Editing an antibody Fv against a stress responsive A/B barrel domain

The starting design is an antibody Fv set mainly against a helical surface of its target, a stress responsive A/B barrel domain from Streptomycetaceae. All structures and effects on binding described here come from computation, and none has been observed experimentally.

Target sequence: MIRNIVFFKLNDGVTAENPDVAAGVELVEALEKEIPEIRQWEFGGHALDRMPISYDFALNSLFEDVDAFLRFMHHPAHQAVIAHWQTFSSWVVVDMDV

Starting Fv: VH: EVQLVESGGGLIQPGGSLRLSCAASGFTFGNYFMSWVRQAPGKGLEWVSVIQNFGRTEYADSVKGRFTISRDNSKNTLYLQMSSLRAEDTAVYYCARAVWVNLDYWGQGTMVTVSS VL: DIQMTQSPFTLSASVGDRVTITCRASQSIYGFLNWYQQKPGKAPKLLIYAASTLQSGVPSRFSGSESGTDFTLTISSLQPEDFATYYCQQTLEYPWTFGQGTKVEIK

Here is the predicted structure of the unmutated complex.
Amino acid sequence: MIRNIVFFKLNDGVTAENPDVAAGVELVEALEKEIPEIRQWEFGGHALDRMPISYDFALNSLFEDVDAFLRFMHHPAHQAVIAHWQTFSSWVVVDMDV
Amino acid sequence: EVQLVESGGGLIQPGGSLRLSCAASGFTFGNYFMSWVRQAPGKGLEWVSVIQNFGRTEYADSVKGRFTISRDNSKNTLYLQMSSLRAEDTAVYYCARAVWVNLDYWGQGTMVTVSS
Amino acid sequence: DIQMTQSPFTLSASVGDRVTITCRASQSIYGFLNWYQQKPGKAPKLLIYAASTLQSGVPSRFSGSESGTDFTLTISSLQPEDFATYYCQQTLEYPWTFGQGTKVEIK
């Protein structure tokens, strides 16, 4: 199986209350029901301000295999999420074989 | 408004070196992948190189070891350092912004001519 | 490397015609295919990404479809501004590769 983990960092001066961020959160949350390849989908904002250097959102997702993951990556809904989040954030990714 | 402006093209002899620049504005440059694509006169498009927002690079086999893509996010500028130039490197070189893997905005290009 | 074979190389059509351009990948690319339009002396413009998703600002007469390794760009009713060269590009893996181009000319 493939586990995909993404950490998002908002650009300087952008907060979670920004309407574009709120719309972006809705787009990410909608993917679970739009994309049948998704086996697990957890998305959330940073909750514990223990460290001054942290990311703002995290995604943890699971896919049956590489082929399912590539169909998810190609899906138009997923590409729309990428285009939207690129306007106010950057991110790092780990894809694990589990 | 997104703008990409290439510069640094010109006439150079085989074996020479040249550095192309692409000045970007109208978007958060550091969030995007950036790419160079070239087009020889009267020919099709050929992908040259890409640099990710985290600095990872990839090259076409035809330029690997001779060309170096780089970026300076503090100056909103993309670079292509070309060395060991050959006649077949003669082309218009386009700077392009990538929304992940999709080249959604292109500059107007700068011409590189390699001839003896 | 993934080869993209585009056809036809040249196409003559009249305003109002339905135009179809085909691109074939040498292997499965999972819909990682873009279409670009290039007018003479101009930079390419992204029309379609992810095989079938229309880029913002592109007229709805353009559409893309896929079947296996075959990809199709369709212009439902050709307009005067659509005379250009069209390129497909795979983006599944590096090196990203383009088709050879299809020049669409007025009859």

Binder residues carry HC (heavy chain) or LC (light chain), and residues without a prefix belong to the target. Numbering is sequential along each chain.

The LC covers the helical stretch from D67 to Q79. LC Y30 hydrogen-bonds to D67 and lies against L70, as does LC L92. LC F32 rests on M73 and H74, the backbones of LC G31 and LC A50 hydrogen-bond to H74, and LC Y49 meets Q79.

In CDR-H3, HC W100 sits against M73, Q79 and I82, HC V99 touches A83, and HC N102 hydrogen-bonds to Q79. In CDR-H1, HC N31 bonds to the loop residue N11 and to Q86, while HC Y32 leans on Q86. HC F54 reaches the strand residues W91 and V92. This design is the first baseline, and any variant that outranks the baseline replaces it.

Variant 1. LC F32A, in CDR-L1, is predicted to boost binding. The alanine keeps contact with H74 but gives up M73, and the backbone bonds from LC G31 and LC A50 to H74 disappear. In exchange, HC W100 reaches H74, LC Y30 reaches R71 and LC A50 meets P76. Removing the ring may let the neighboring loops settle more closely around the helix. The edit is carried forward.

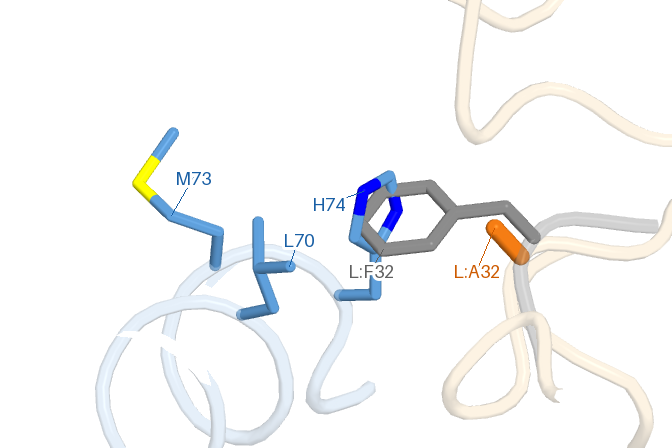
LC F32A beside target L70, M73 and H74, with the old side chain in gray, the new one in orange and target residues in blue. Throughout, dashed lines are the polar contacts of just the one model drawn; the description keeps to bonds found in a majority of the models.

Variant 2. LC Y30K leaves predicted binding essentially unchanged. The tyrosine hydrogen-bonds to D67 and lies along D67, L70 and R71. The lysine forms a salt bridge with D67 and still touches R71, but loses L70. The charge pair plausibly just offsets the lost nonpolar contact. The baseline keeps LC Y30.

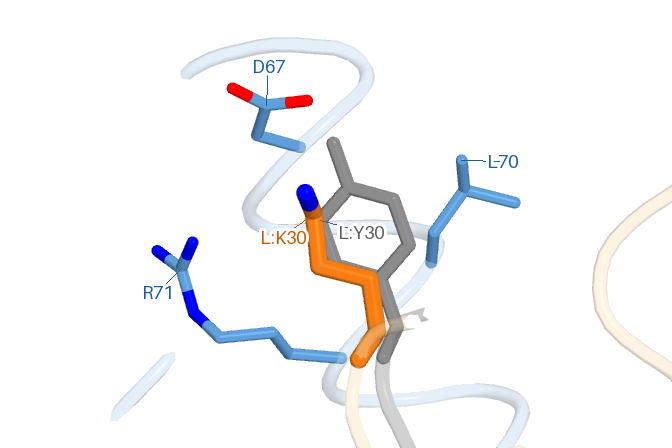
LC Y30K with target D67, L70 and R71.

Variant 3. With HC T28I and HC F33D, the design ranks better. In CDR-H1, the threonine only grazes N11 and T87, whereas the larger isoleucine settles against N11. HC position 33 has no lasting target contact as either residue, so contacts do not explain any part it plays. The added packing may help, though this pair cannot separate the effects. Both edits enter the baseline.

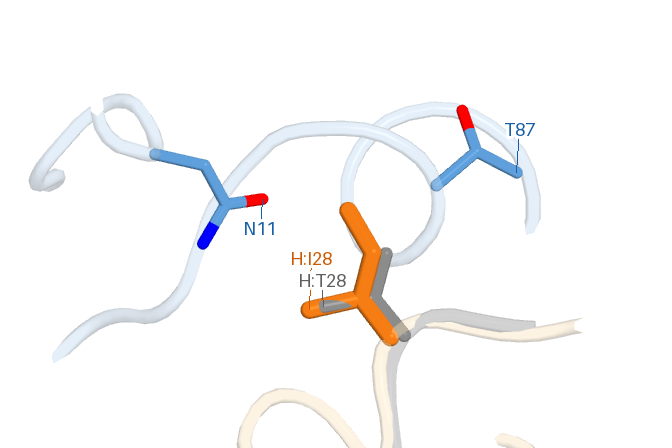
HC T28I near target N11 and T87.

Variant 4. HC N31D with LC Y49R ranks far worse. No reliable binding pose emerges, so the new contacts cannot be read. In the baseline, HC N31 bonds to N11, Q86 and the S89 backbone, and the framework residue LC Y49 rests on Q79. Aspartate lacks the amide that lets asparagine donate hydrogen bonds to backbone carbonyls. That is a plausible cause, although the arginine may contribute. Neither edit is kept.

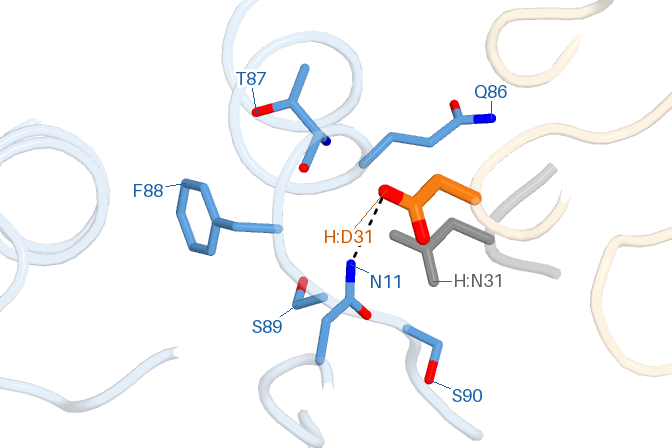
HC N31D with target N11 and the stretch from Q86 to S90.

Variant 5. HC F54K plus LC Y49R is predicted to diminish binding. In CDR-H2, the phenylalanine by now only brushes W91, and the lysine lies against S90 instead. The arginine trades ring packing on Q79 for a hydrogen bond. LC E66 gains a salt bridge with R71 and HC N31 touches T87, but HC I28 leaves N11 and HC N31 loses its bonds to N11 and S89. Those losses may outweigh the gains, and the baseline stands. Since LC R49 permits a pose here, suspicion in variant 4 leans toward HC N31D.

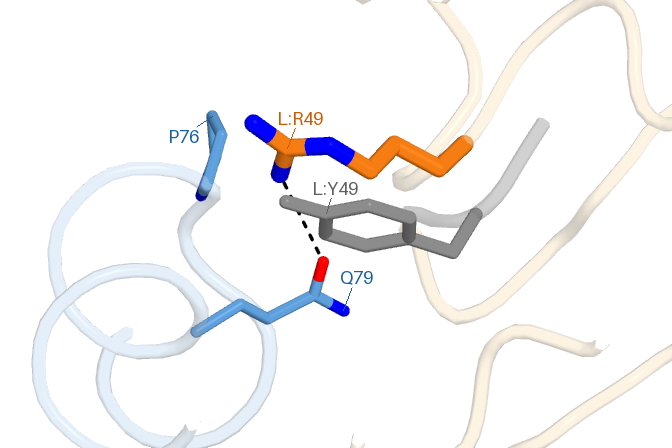
LC Y49R beside target P76 and Q79.

Variant 6. HC N31Q and LC A50H together are expected to hurt binding severely. The complex has no dependable modelled arrangement. Glutamine keeps the amide but moves it one carbon farther out, perhaps spoiling the fit to N11, Q86 and S89. In CDR-L2, histidine adds bulk where the alanine sits against P76. Either could be responsible, and both are dropped.

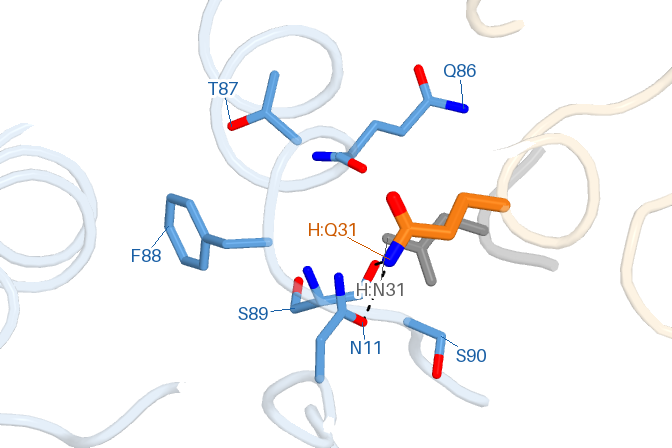
HC N31Q with target N11, Q86, T87 and S89.

Variant 7. The pair LC Y30R and LC A32T ranks worse. The arginine forms a salt bridge with D67 and keeps L70 but loses R71, while the threonine swaps packing on H74 for a hydrogen bond. LC A50 picks up H74 and LC T53 picks up P76. However, HC W100 loses Q79, I82 and a backbone bond to Q86 present in the baseline. The Fv appears to shift toward its LC contacts at the expense of CDR-H3. The baseline is unchanged.

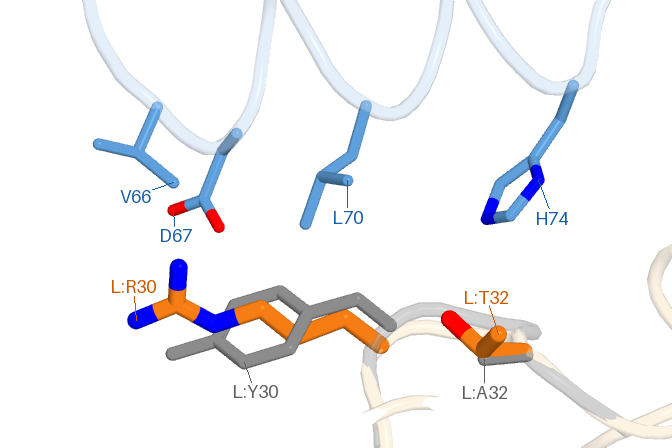
LC Y30R and LC A32T near target D67, L70 and H74, with the old binder superimposed on the new pose.

Variant 8. Combining HC I28T with LC A32S is predicted to diminish binding. The restored threonine again only skims N11 and T87. The serine keeps contact with H74 and adds a hydrogen bond, but LC A50 loses P76. As in variant 7, a hydroxyl bond to H74 comes with no net benefit, though a second edit clouds both readings. HC I28 and LC A32 stay.

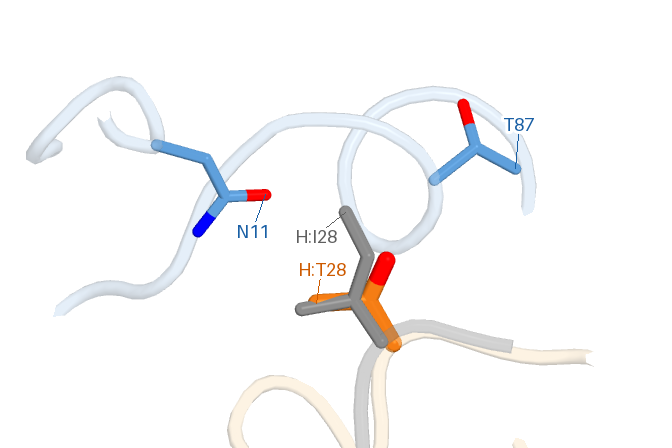
HC I28T next to target N11 and T87.

Variant 9. HC N31Y with HC W100F is expected to hurt binding. The tyrosine still bonds to N11 and, through its own backbone, to Q86, and it lies against N11 and T87. The bonds to the Q86 and S89 backbones are gone, and HC I28 loses N11. The phenylalanine covers M73, H74, Q79 and I82 as tryptophan does, but lacks the backbone bond to Q86. A frayed network around Q86 is a likely explanation, and the pair is set aside.

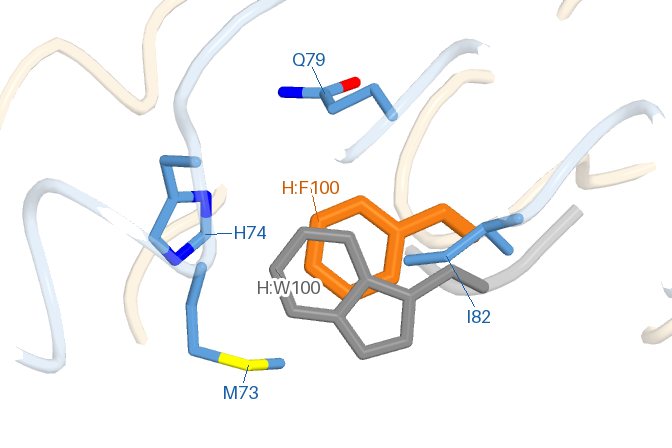
HC W100F among target M73, H74, Q79 and I82.

Variant 10. HC F54L and LC T91N give a design that ranks better. The leucine lightly touches W91 and V92, where the phenylalanine brushes only W91. In CDR-L3, asparagine and threonine are both marginal neighbors of H74. These faint contacts do not explain the gain. Both edits are carried forward.

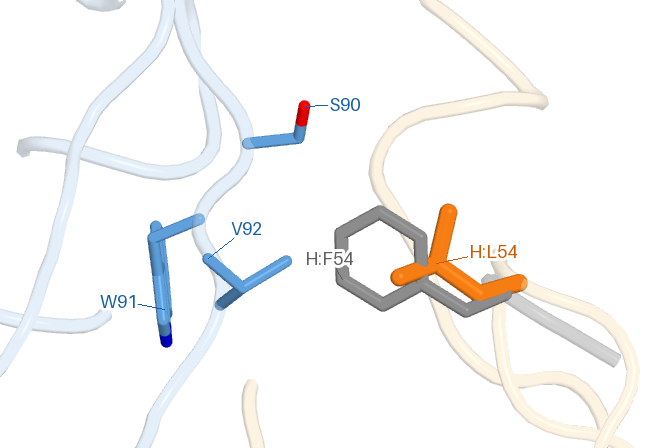
HC F54L beside target S90, W91 and V92.

Variant 11. HC E58Y together with HC W100F is predicted to boost binding. HC position 58, in CDR-H2, makes no stable target contact before or after. The phenylalanine keeps M73, H74, Q79 and I82, and this time the backbone bond to Q86 survives. The smaller ring seems sufficient for this patch, which points toward HC N31Y as the trouble in variant 9. The contacts do not reveal the source of the improvement. Both edits join the baseline.

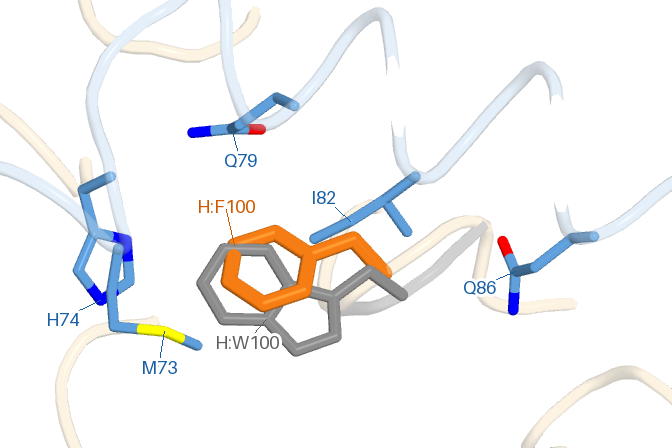
HC W100F with target M73, H74, Q79, I82 and Q86.

Variant 12. HC N102R ranks worse. The asparagine's hydrogen bond to Q79 gives way to glancing contacts with Q79 and A83, and HC F100 loses its backbone bond to Q86. Arginine is probably too long to meet Q79 in the same way, and may unsettle CDR-H3. HC N102 is retained.

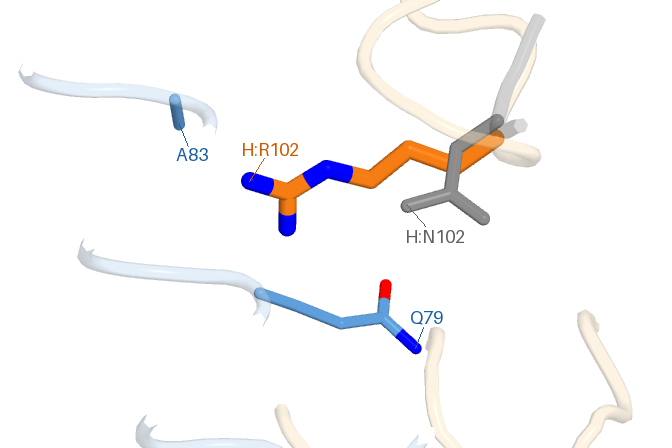
HC N102R near target Q79 and A83.

Variant 13. HC Y32L plus LC A32P is predicted to diminish binding sharply. The leucine still rests on Q86 but cannot make the tyrosine's hydrogen bond to its backbone, and HC N31 loses its own backbone bond to Q86. The proline stays against H74, yet LC Y30 leaves L70, perhaps because proline constrains CDR-L1. Both ends of the interface lose contacts, and neither edit is kept.

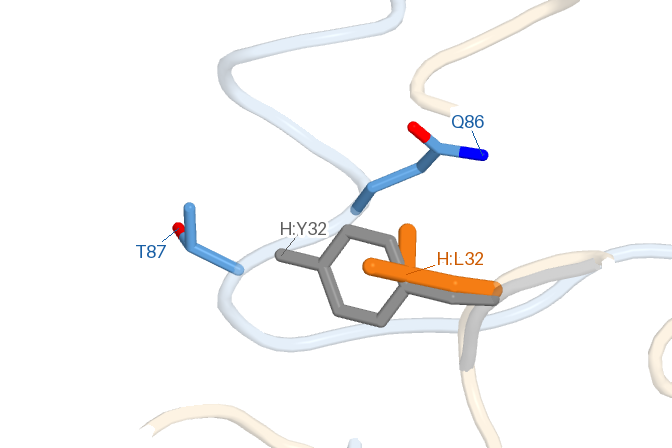
HC Y32L beside target Q86 and T87.

Variant 14. With HC Y32E and HC V99E, the design ranks far worse. No credible pose is found. The edits replace the ring on Q86 and the small nonpolar contact with A83. Burying carboxylates against this uncharged stretch of helix would probably be costly, though their separate effects are unknown. The baseline holds.

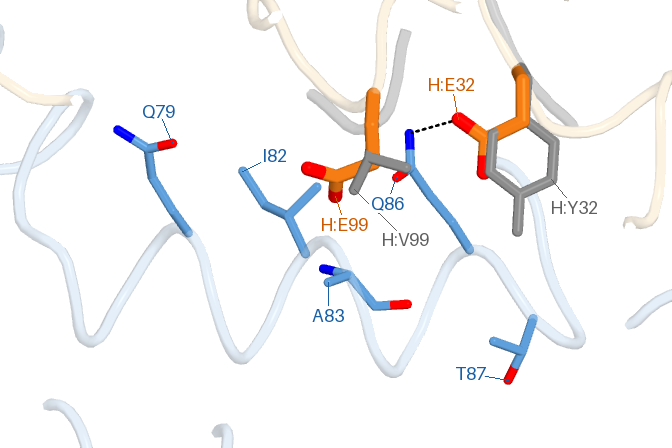
HC Y32E and HC V99E with target Q79, I82, A83, Q86 and T87.

Variant 15. HC Y32D is expected to hurt binding greatly. The aspartate hydrogen-bonds to Q86, and the HC A98 backbone gains a bond there too. But the ring packing and the tyrosine's bond to the Q86 backbone vanish, as does the backbone bond from HC N31 to Q86. This single edit suggests that tyrosine both covers Q86 and helps position its neighbor, in keeping with variants 13 and 14. It is not adopted.

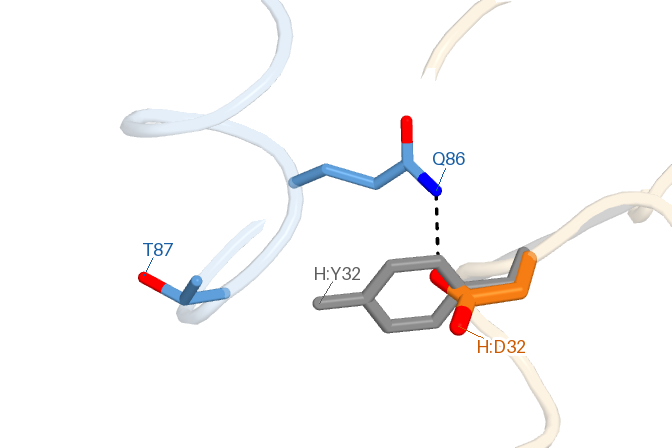
HC Y32D next to target Q86 and T87.

The best design overall is variant 11, which carries HC T28I, F33D, F54L, E58Y and W100F, with LC F32A and T91N. It ranks far better than the start, and its interface is predicted with confidence.

Final Fv: VH: EVQLVESGGGLIQPGGSLRLSCAASGFIFGNYDMSWVRQAPGKGLEWVSVIQNLGRTYYADSVKGRFTISRDNSKNTLYLQMSSLRAEDTAVYYCARAVFVNLDYWGQGTMVTVSS VL: DIQMTQSPFTLSASVGDRVTITCRASQSIYGALNWYQQKPGKAPKLLIYAASTLQSGVPSRFSGSESGTDFTLTISSLQPEDFATYYCQQNLEYPWTFGQGTKVEIK

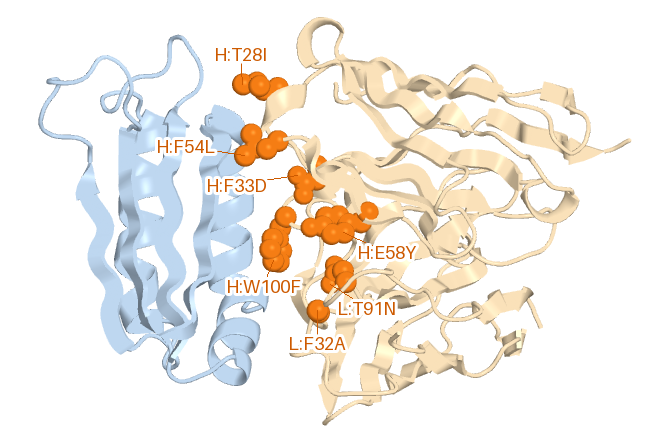
The whole final complex, with the target in pale blue, the binder in pale orange and side chains that differ from the start as orange spheres.

The predictions favor a binder that holds Q86 and its surroundings with a short amide at HC 31, reaching N11 and the Q86 and S89 backbones, and a tyrosine at HC 32. Isoleucine at HC 28 adds contact with N11. In the middle, they favor an aromatic ring at HC 100 over M73, H74, Q79 and I82, with valine at HC 99 on A83, and HC N102 and LC Y49 on Q79. At the LC end, alanine at LC 32 suits H74 and LC L92 covers L70, while tyrosine and lysine at LC 30 serve about equally beside D67.

The predictions disfavor aspartate at HC 32 and arginine at HC 102. On the weaker evidence of paired edits, they also argue against replacing HC N31, placing other acids along A83 to Q86, enlarging LC A50, or putting a hydroxyl or proline at LC 32. A new hydrogen bond or salt bridge is not expected to help when it comes at the cost of existing packing or the bonds around Q86.